# Antibody swaps against a DUF2642 protein

The target is a DUF2642 domain-containing protein from Bacillales, possibly a single domain of it.

Target sequence: MTQMGRVSNPYLYETLKMMIGQMIVVQTKKNIQQGHLTSILPDHIVIEINRTPFFIRMEEIVWVTLAIT

The binder is an antibody Fv, with heavy and light chains each numbered sequentially.

Starting design: VH: QVQLQQSGPGLVKPSQTLSLTCGISGDPSILKQGPWNWLRQSPSRGLEWLGRTHYRSRWLNDYAVSMKSRITINPDTSRNQFSLQLNSVTPEDTAVYYCARWQEIYYDGREGIEYVWGRGTLVTVSS VL: QSVLTQPPSASGTPGQRVTISCSGSSSETAVAAWNWYQQVPGKPPKLLIYYNNKRHSGVSDRFSGSKSGTSASLAISGLQSEDEADYYCEALLVFQLELVFGGGTKLTVL

The predicted pose of the binder on its target:
Amino acid sequence: MTQMGRVSNPYLYETLKMMIGQMIVVQTKKNIQQGHLTSILPDHIVIEINRTPFFIRMEEIVWVTLAIT
Amino acid sequence: QVQLQQSGPGLVKPSQTLSLTCGISGDPSILKQGPWNWLRQSPSRGLEWLGRTHYRSRWLNDYAVSMKSRITINPDTSRNQFSLQLNSVTPEDTAVYYCARWQEIYYDGREGIEYVWGRGTLVTVSS
Amino acid sequence: QSVLTQPPSASGTPGQRVTISCSGSSSETAVAAWNWYQQVPGKPPKLLIYYNNKRHSGVSDRFSGSKSGTSASLAISGLQSEDEADYYCEALLVFQLELVFGGGTKLTVL
Repeated sequence: MTQMGRVSNPYLYETLKMMIGQMIVVQTKKNIQQGHLTSILPDHIVIEINRTPFFIRMEEIVWVTLAIT
Repeated sequence: QVQLQQSGPGLVKPSQTLSLTCGISGDPSILKQGPWNWLRQSPSRGLEWLGRTHYRSRWLNDYAVSMKSRITINPDTSRNQFSLQLNSVTPEDTAVYYCARWQEIYYDGREGIEYVWGRGTLVTVSS
Repeated sequence: QSVLTQPPSASGTPGQRVTISCSGSSSETAVAAWNWYQQVPGKPPKLLIYYNNKRHSGVSDRFSGSKSGTSASLAISGLQSEDEADYYCEALLVFQLELVFGGGTKLTVL
């Protein structure tokens, strides 16, 4: 049984799952951050920038792209 | 690649403060680029991360939970260095102490890590 | 007691594949990506693997890293005598903002 049955943004969540382990660029409502996507939960993602974790709420994400490719 | 030069006394008496300094070669602005770490290694405790200082709009420090009550790490931009103070030392603080830089690099579609360690300073805590 | 647990020793013969494990010791500890280090006597640790499975520049492709659940593994294929060293895992404790190392594994090449 998965915990994803009530994901607030299921399309973004599924897309981000394919990016785990990659360096990504995330535009939030306030700023742009670049780091390694290390964790995804239904309500937030975690990126690491120089071994510092940043917890970014799904609802604060405007767009995401891969930084390397 | 930056070079790190450690300095400080090799012998400290119990209950005193251990003070070490890590000098950074190159451009003075580099101290504000990425985290600057202190670590130590001893036979009894192995390899331990002690803490770091890093600049994110202001100077921020992160310390190992076990060390928070005794540790201070200070950047010094005017001397292009950062320091470690460890208060109230005991013989269990005897170790080789290292400073180290971890900087993630992205260029030309590629990523890399600049991970540089100082040579180490043996500090013995003994009466 | 170490937050990250490694076997204290491992061994193999030249040409073999050896795996060194690392696991978190507390169910309340959230860990993020794993790094691996090699250390020969008298020198500081050398970065081998960062962010679970990425090889650092200049590291042989005989070294690989992987993550499974709350555990990580370093694999060394085609074992060589110069691989005899101490190996450390490292992880970020995300809620403590703390980097922690395993106790180290002494690898012996027989």

The target's site spans strands bearing His36, Thr38, His44, Val46, Glu48, Pro53 and Phe55, plus loop residues including Asn50 and Arg51. All structures and binding outcomes here are computed predictions, not assay measurements.

Each design is compared with the reference, the best so far, initially the starting design. Swaps carry forward only where stated.

## Light V94I

Is V94I likely to strengthen binding?

Result: No, it is probably neutral. In CDR-L3, Val94 rests against target Pro53 and Phe55. The larger isoleucine keeps only Phe55, so extra hydrophobic bulk appears to add nothing.

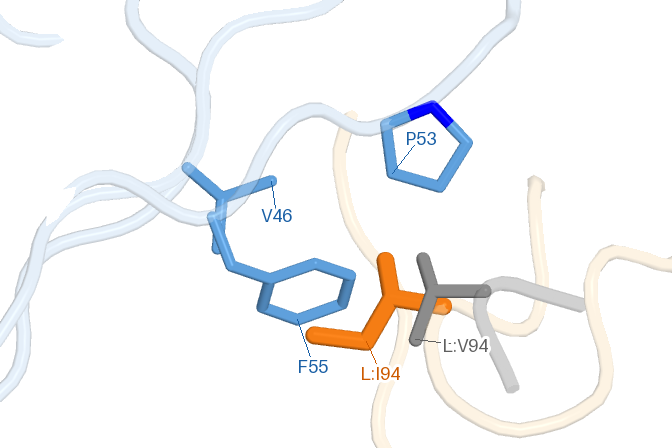
Light V94I near target Pro53 and Phe55, with the old side chain gray, the new orange and target residues blue. The close-ups each come from a single predicted structure, whose polar contacts are dashed; some don't hold up in repeat predictions, and the text doesn't count them.

## Light L92P

Is predicted binding lost with L92P?

Result: No, it is preserved. Leu92 in CDR-L3 lies against target Glu48, Arg51 and Pro53. Proline only grazes the first two, while light Val31 picks up target Ser39. Leucine's packing seems dispensable.

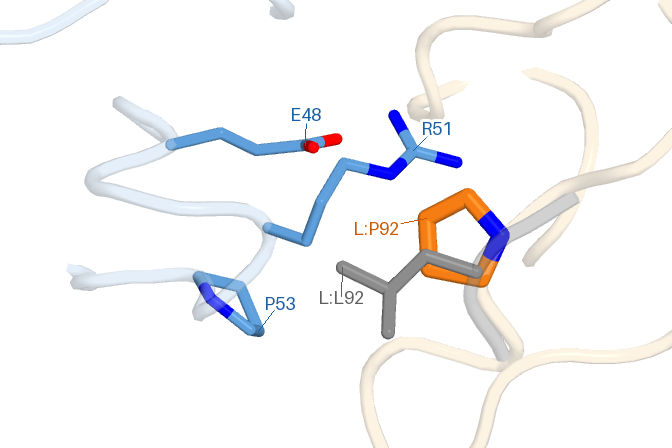
Light L92P near target Glu48, Arg51 and Pro53.

## Light L97I + L99R

Any predicted binding penalty from L97I + L99R?

Result: Yes, a large one. These CDR-L3 leucines touch target Pro53 and Arg51, respectively, and the variant has no reliable pose. Arg99 might repel Arg51, but the two swaps' effects cannot be separated.

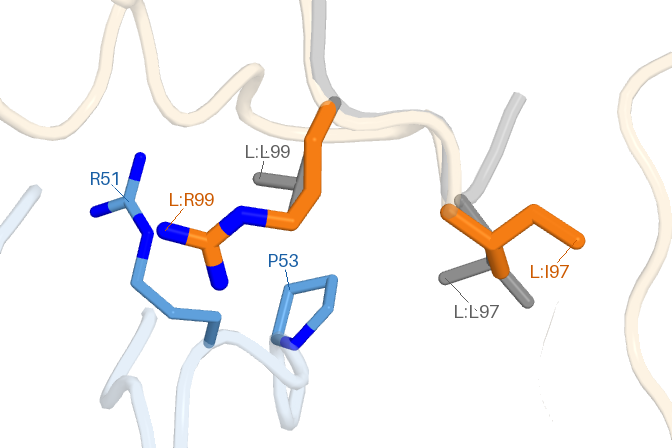
Light L97I + L99R overlaid on the reference pose, near target Arg51 and Pro53.

## Heavy E104H + G109F

Is E104H + G109F likely to strengthen binding?

Result: No, it probably weakens it greatly. In CDR-H3, Glu104 hydrogen-bonds with target Asn50, while Gly109 brushes target Ile68. The variant's placement is uncertain. Disrupted hydrogen bonds or a loop distorted by phenylalanine could be responsible.

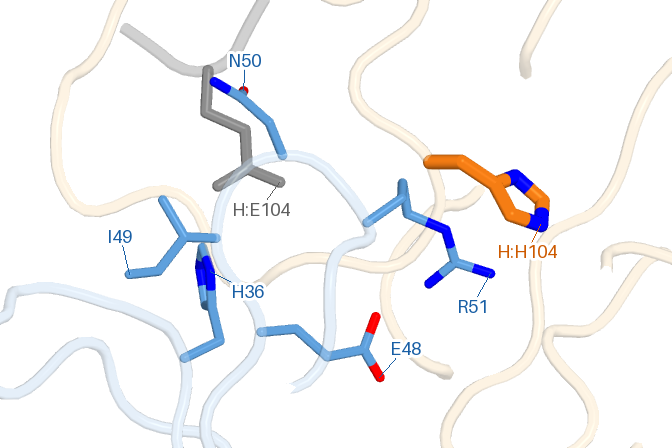
Heavy E104H overlaid on the reference pose, near target Asn50 and Arg51.

## Heavy Y106W

Is predicted binding lost with Y106W?

Result: No, it holds. This CDR-H3 aromatic trades target Met23 and Ala67 for Ile68 and Thr69, and light Tyr51 gains a hydrogen bond to target Arg51's backbone. Either ring seems to find a serviceable surface.

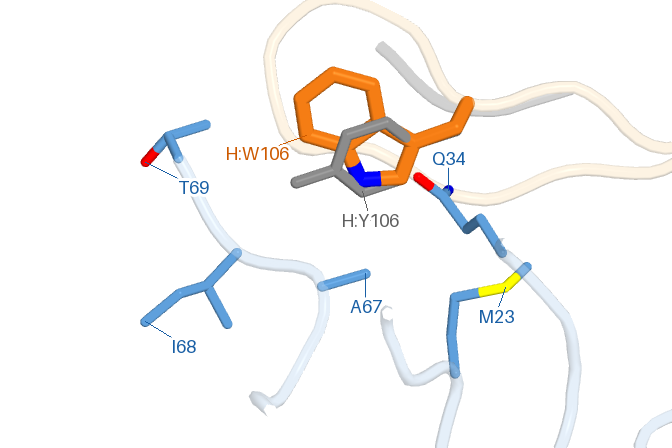
Heavy Y106W near target Met23, Ala67, Ile68 and Thr69.

## Heavy E111F

Any predicted binding penalty from E111F?

Result: None, and no bonus either. Glu111 in CDR-H3 hydrogen-bonds to target His36, whereas phenylalanine leans on His36 and Met23. Light Lys54 also loses its hydrogen bond to His36.

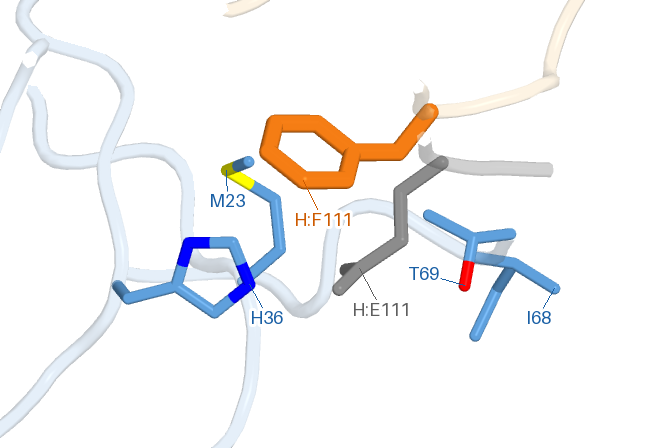
Heavy E111F near target Met23 and His36.

## Heavy E111S

Is E111S likely to strengthen binding?

Result: No, it is probably neutral. Serine makes no lasting target contact, and both hydrogen bonds to His36 disappear again, though light Tyr51 reaches target Met23. Together, the swaps at heavy 111 suggest those bonds contribute little.

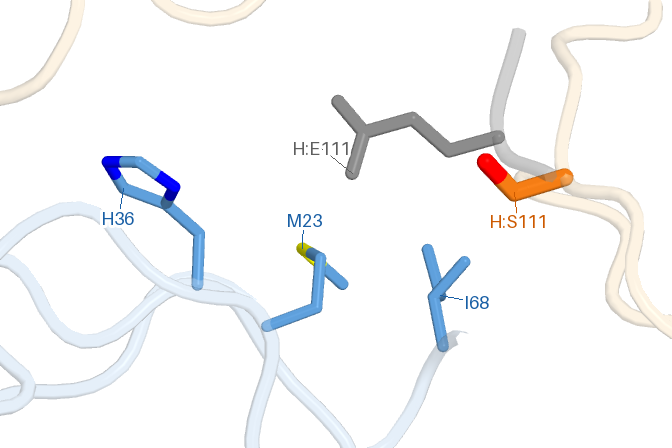
Heavy E111S near target Met23 and His36.

## Light A33Y

Is predicted binding lost with A33Y?

Result: Yes, it declines. Ala33 in CDR-L1 sits against target Thr38, and its backbone hydrogen-bonds to Glu48 and Arg51. Tyrosine yields no dependable pose, perhaps because its ring crowds this close approach.

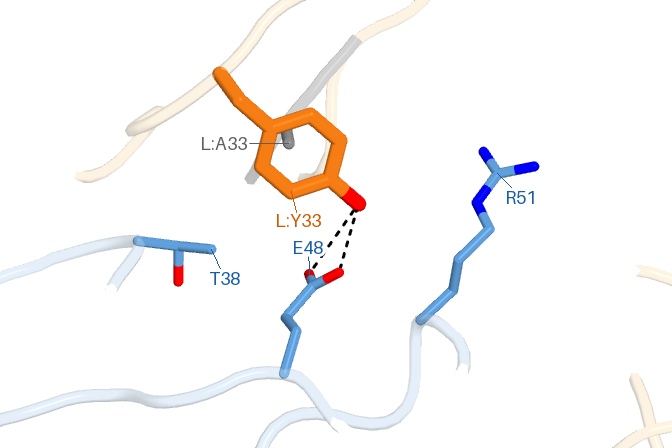
Light A33Y near target Thr38, Glu48 and Arg51.

## Light L99G

Any predicted binding penalty from L99G?

Result: Yes, a severe one. Glycine removes the side chain lying against target Arg51, and no convincing pose emerges. Leucine may cradle the arginine or support CDR-L3's shape, either of which also fits the earlier design containing L99R.

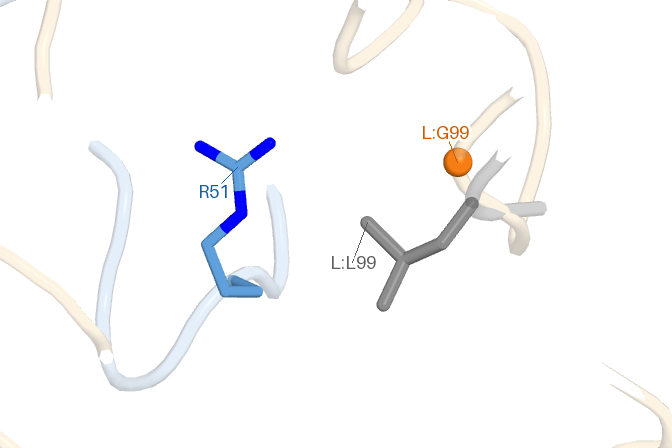
Light L99G overlaid on the reference pose, near target Arg51.

## Light V94P

Is V94P likely to strengthen binding?

Result: No, it probably changes little. Proline keeps target Pro53 but leaves Phe55, and light Ala33 loses its backbone bond to target Glu48. As with isoleucine, touching just one of the two rings seems sufficient.

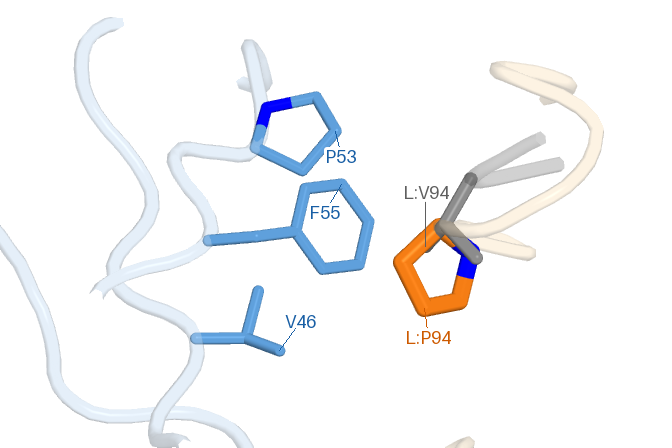
Light V94P near target Pro53 and Phe55.

## Light Y51D

Is predicted binding lost with Y51D?

Result: Yes, it falls. Tyr51 in CDR-L2 spreads across target His36, Glu48 and Arg51, and the aspartate variant cannot be placed reliably. Losing the broad ring and bringing negative charge near Glu48 are both plausible costs.

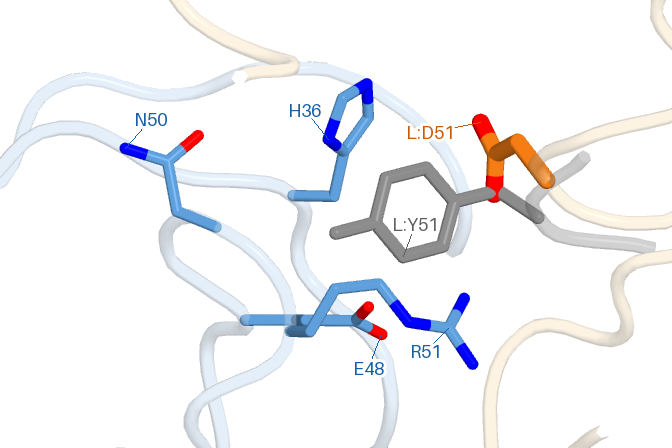
Light Y51D near target His36, Glu48 and Arg51.

## Light T29S + A33S

Any predicted binding penalty from T29S + A33S?

Result: None; it is a bonus, and this design becomes the reference. In CDR-L1, Thr29 has no steady contact, while Ser29 just grazes target Leu41. Ser33 hydrogen-bonds to target Glu48 and Arg51 through its side chain, where alanine uses its backbone.

Light Tyr51 gains a hydrogen bond to Arg51's backbone, heavy Glu111 settles against target His36, and light Lys54 switches from hydrogen-bonding to packing there. A small hydroxyl plausibly suits the charged pair, though neither swap is tested alone.

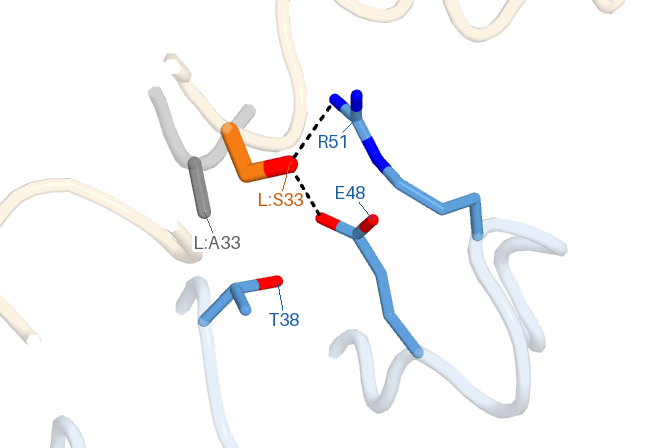
Light A33S near target Thr38, Glu48 and Arg51.

## Light A91E

Is A91E likely to strengthen binding?

Result: No, it probably weakens it sharply. Ala91 in CDR-L3 only skims target Arg51, and glutamate gives no trustworthy pose. The contacts do not explain this, although a larger, charged side chain might disturb the loop.

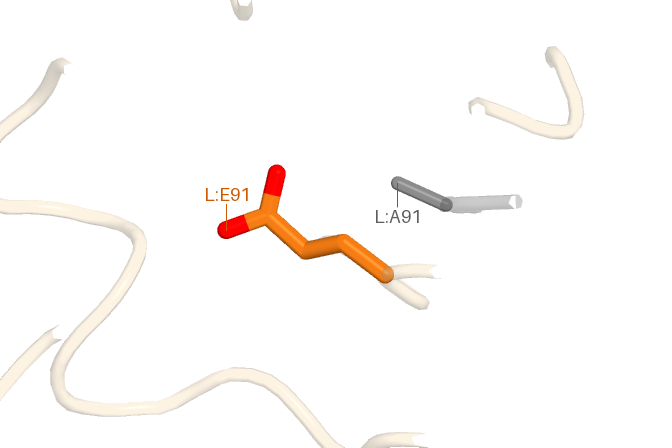
A close-up of light A91E, with no target residue near enough to draw.

## Light E90K

Is predicted binding lost with E90K?

Result: Yes, it drops steeply. Glu90 in CDR-L3 forms a salt bridge with target Arg51. Lysine leaves the pose unresolved, presumably because it turns attraction into repulsion.

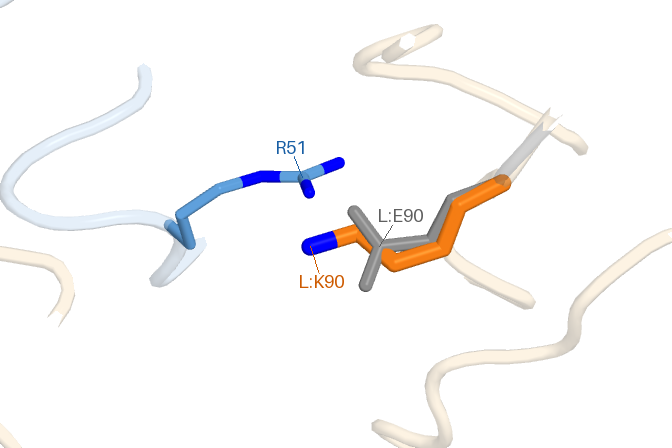
Light E90K overlaid on the reference pose, near target Arg51.

## Light S33E + Y51S

Any predicted binding penalty from S33E + Y51S?

Result: Yes, a large one. Ser33 and Tyr51 both engage target Glu48 and Arg51, and replacing them leaves no credible pose. Glutamate may crowd or repel Glu48, while serine lacks tyrosine's broad surface. Either could matter.

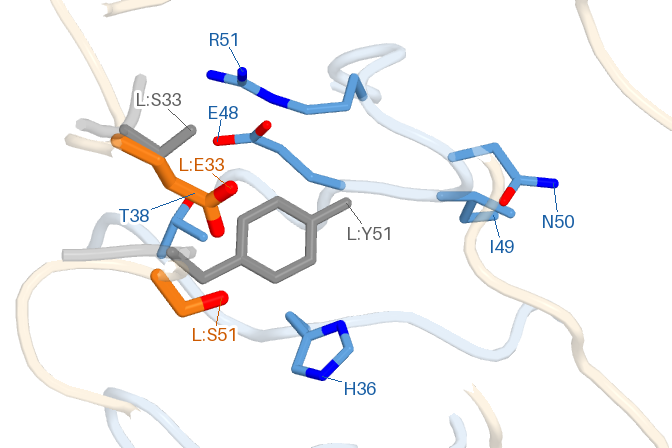
Light S33E + Y51S overlaid on the reference pose, near target His36, Glu48 and Arg51.

## Light L92D

Is L92D likely to strengthen binding?

Result: Yes, likely, and this design becomes the reference. Aspartate gives up leucine's contact with target Pro53 but forms a salt bridge with Arg51, which also gains a hydrogen bond from light Tyr37. Light Phe95 gains packing on target Phe55.

The added attraction apparently outweighs the nearby negative charge of target Glu48 and some lost contacts, including light Ser33's bond to Arg51. Proline's neutral outcome fits, since it also sheds packing but offers no charge.

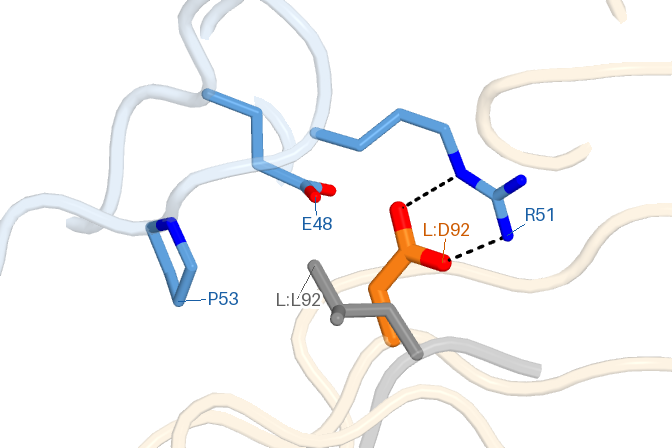
Light L92D near target Glu48, Arg51 and Pro53.

## Light S33F + Y51F

Is predicted binding lost with S33F + Y51F?

Result: Yes, it declines markedly, and the pose becomes uncertain. The swaps remove hydroxyls from Ser33, which hydrogen-bonds to target Glu48, and Tyr51, which bonds to target Arg51's backbone. Crowding at light 33 would echo A33Y, but Y51F's share is unknown.

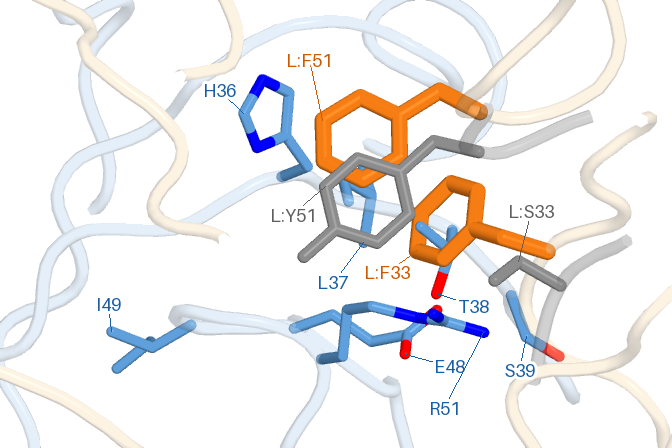
Light S33F + Y51F overlaid on the reference pose, near target Thr38, Glu48 and Arg51.

## Light F95Y

Any predicted binding penalty from F95Y?

Result: None; it brings a gain, and the swap is kept. This CDR-L3 ring retains target Phe55, adds packing against His44 and Val46, and hydrogen-bonds to His44. Tyrosine seems to suit a hydrophobic patch with a polar edge. Elsewhere, heavy Arg52 and His54 reach target Thr52, while light Ala32 and Ser33 lose contacts with target Thr38.

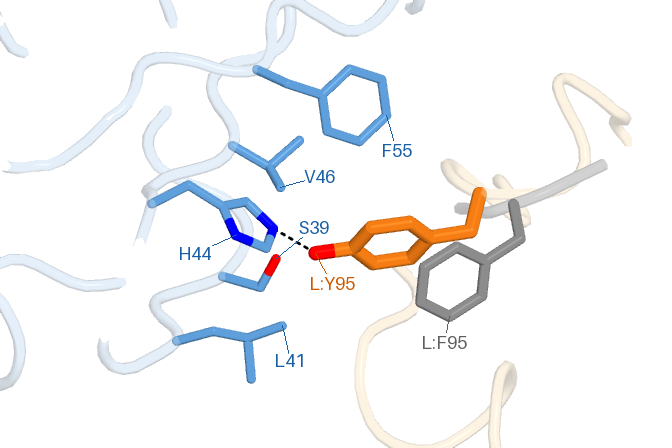
Light F95Y near target His44, Val46 and Phe55, with the old binder overlaid on the new pose.

## The final design

The best design carries light T29S + A33S + L92D + F95Y. It is predicted to bind far better than the starting design, with moderate confidence in the modelled interface.

Final sequence: VH: QVQLQQSGPGLVKPSQTLSLTCGISGDPSILKQGPWNWLRQSPSRGLEWLGRTHYRSRWLNDYAVSMKSRITINPDTSRNQFSLQLNSVTPEDTAVYYCARWQEIYYDGREGIEYVWGRGTLVTVSS VL: QSVLTQPPSASGTPGQRVTISCSGSSSESAVASWNWYQQVPGKPPKLLIYYNNKRHSGVSDRFSGSKSGTSASLAISGLQSEDEADYYCEADLVYQLELVFGGGTKLTVL

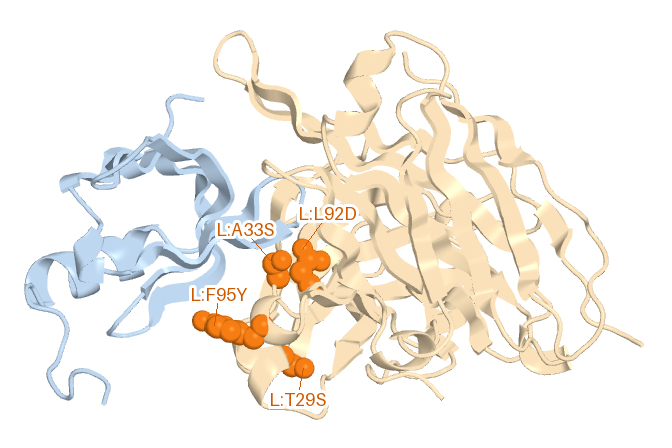
The final complex, with the target pale blue, the binder pale orange and changed side chains as orange spheres.

## What this target wants

The predictions favor surrounding target Arg51 with acidic side chains at light 90 and 92 and leucine at light 99. Near target Glu48, they favor a small residue at light 33 and tyrosine at light 51. Tyrosine at light 95 suits target His44, Val46 and Phe55. Heavy Trp102 and Glu104 hold target Asn50 in the model, though neither is tested alone.

Light 94 and heavy 106 and 111 tolerate the swaps tried, without predicted gain. The predictions argue against positive charge beside Arg51, bulk at light 33, glutamate at light 91, and stripping away the large side chains at light 51 or 99.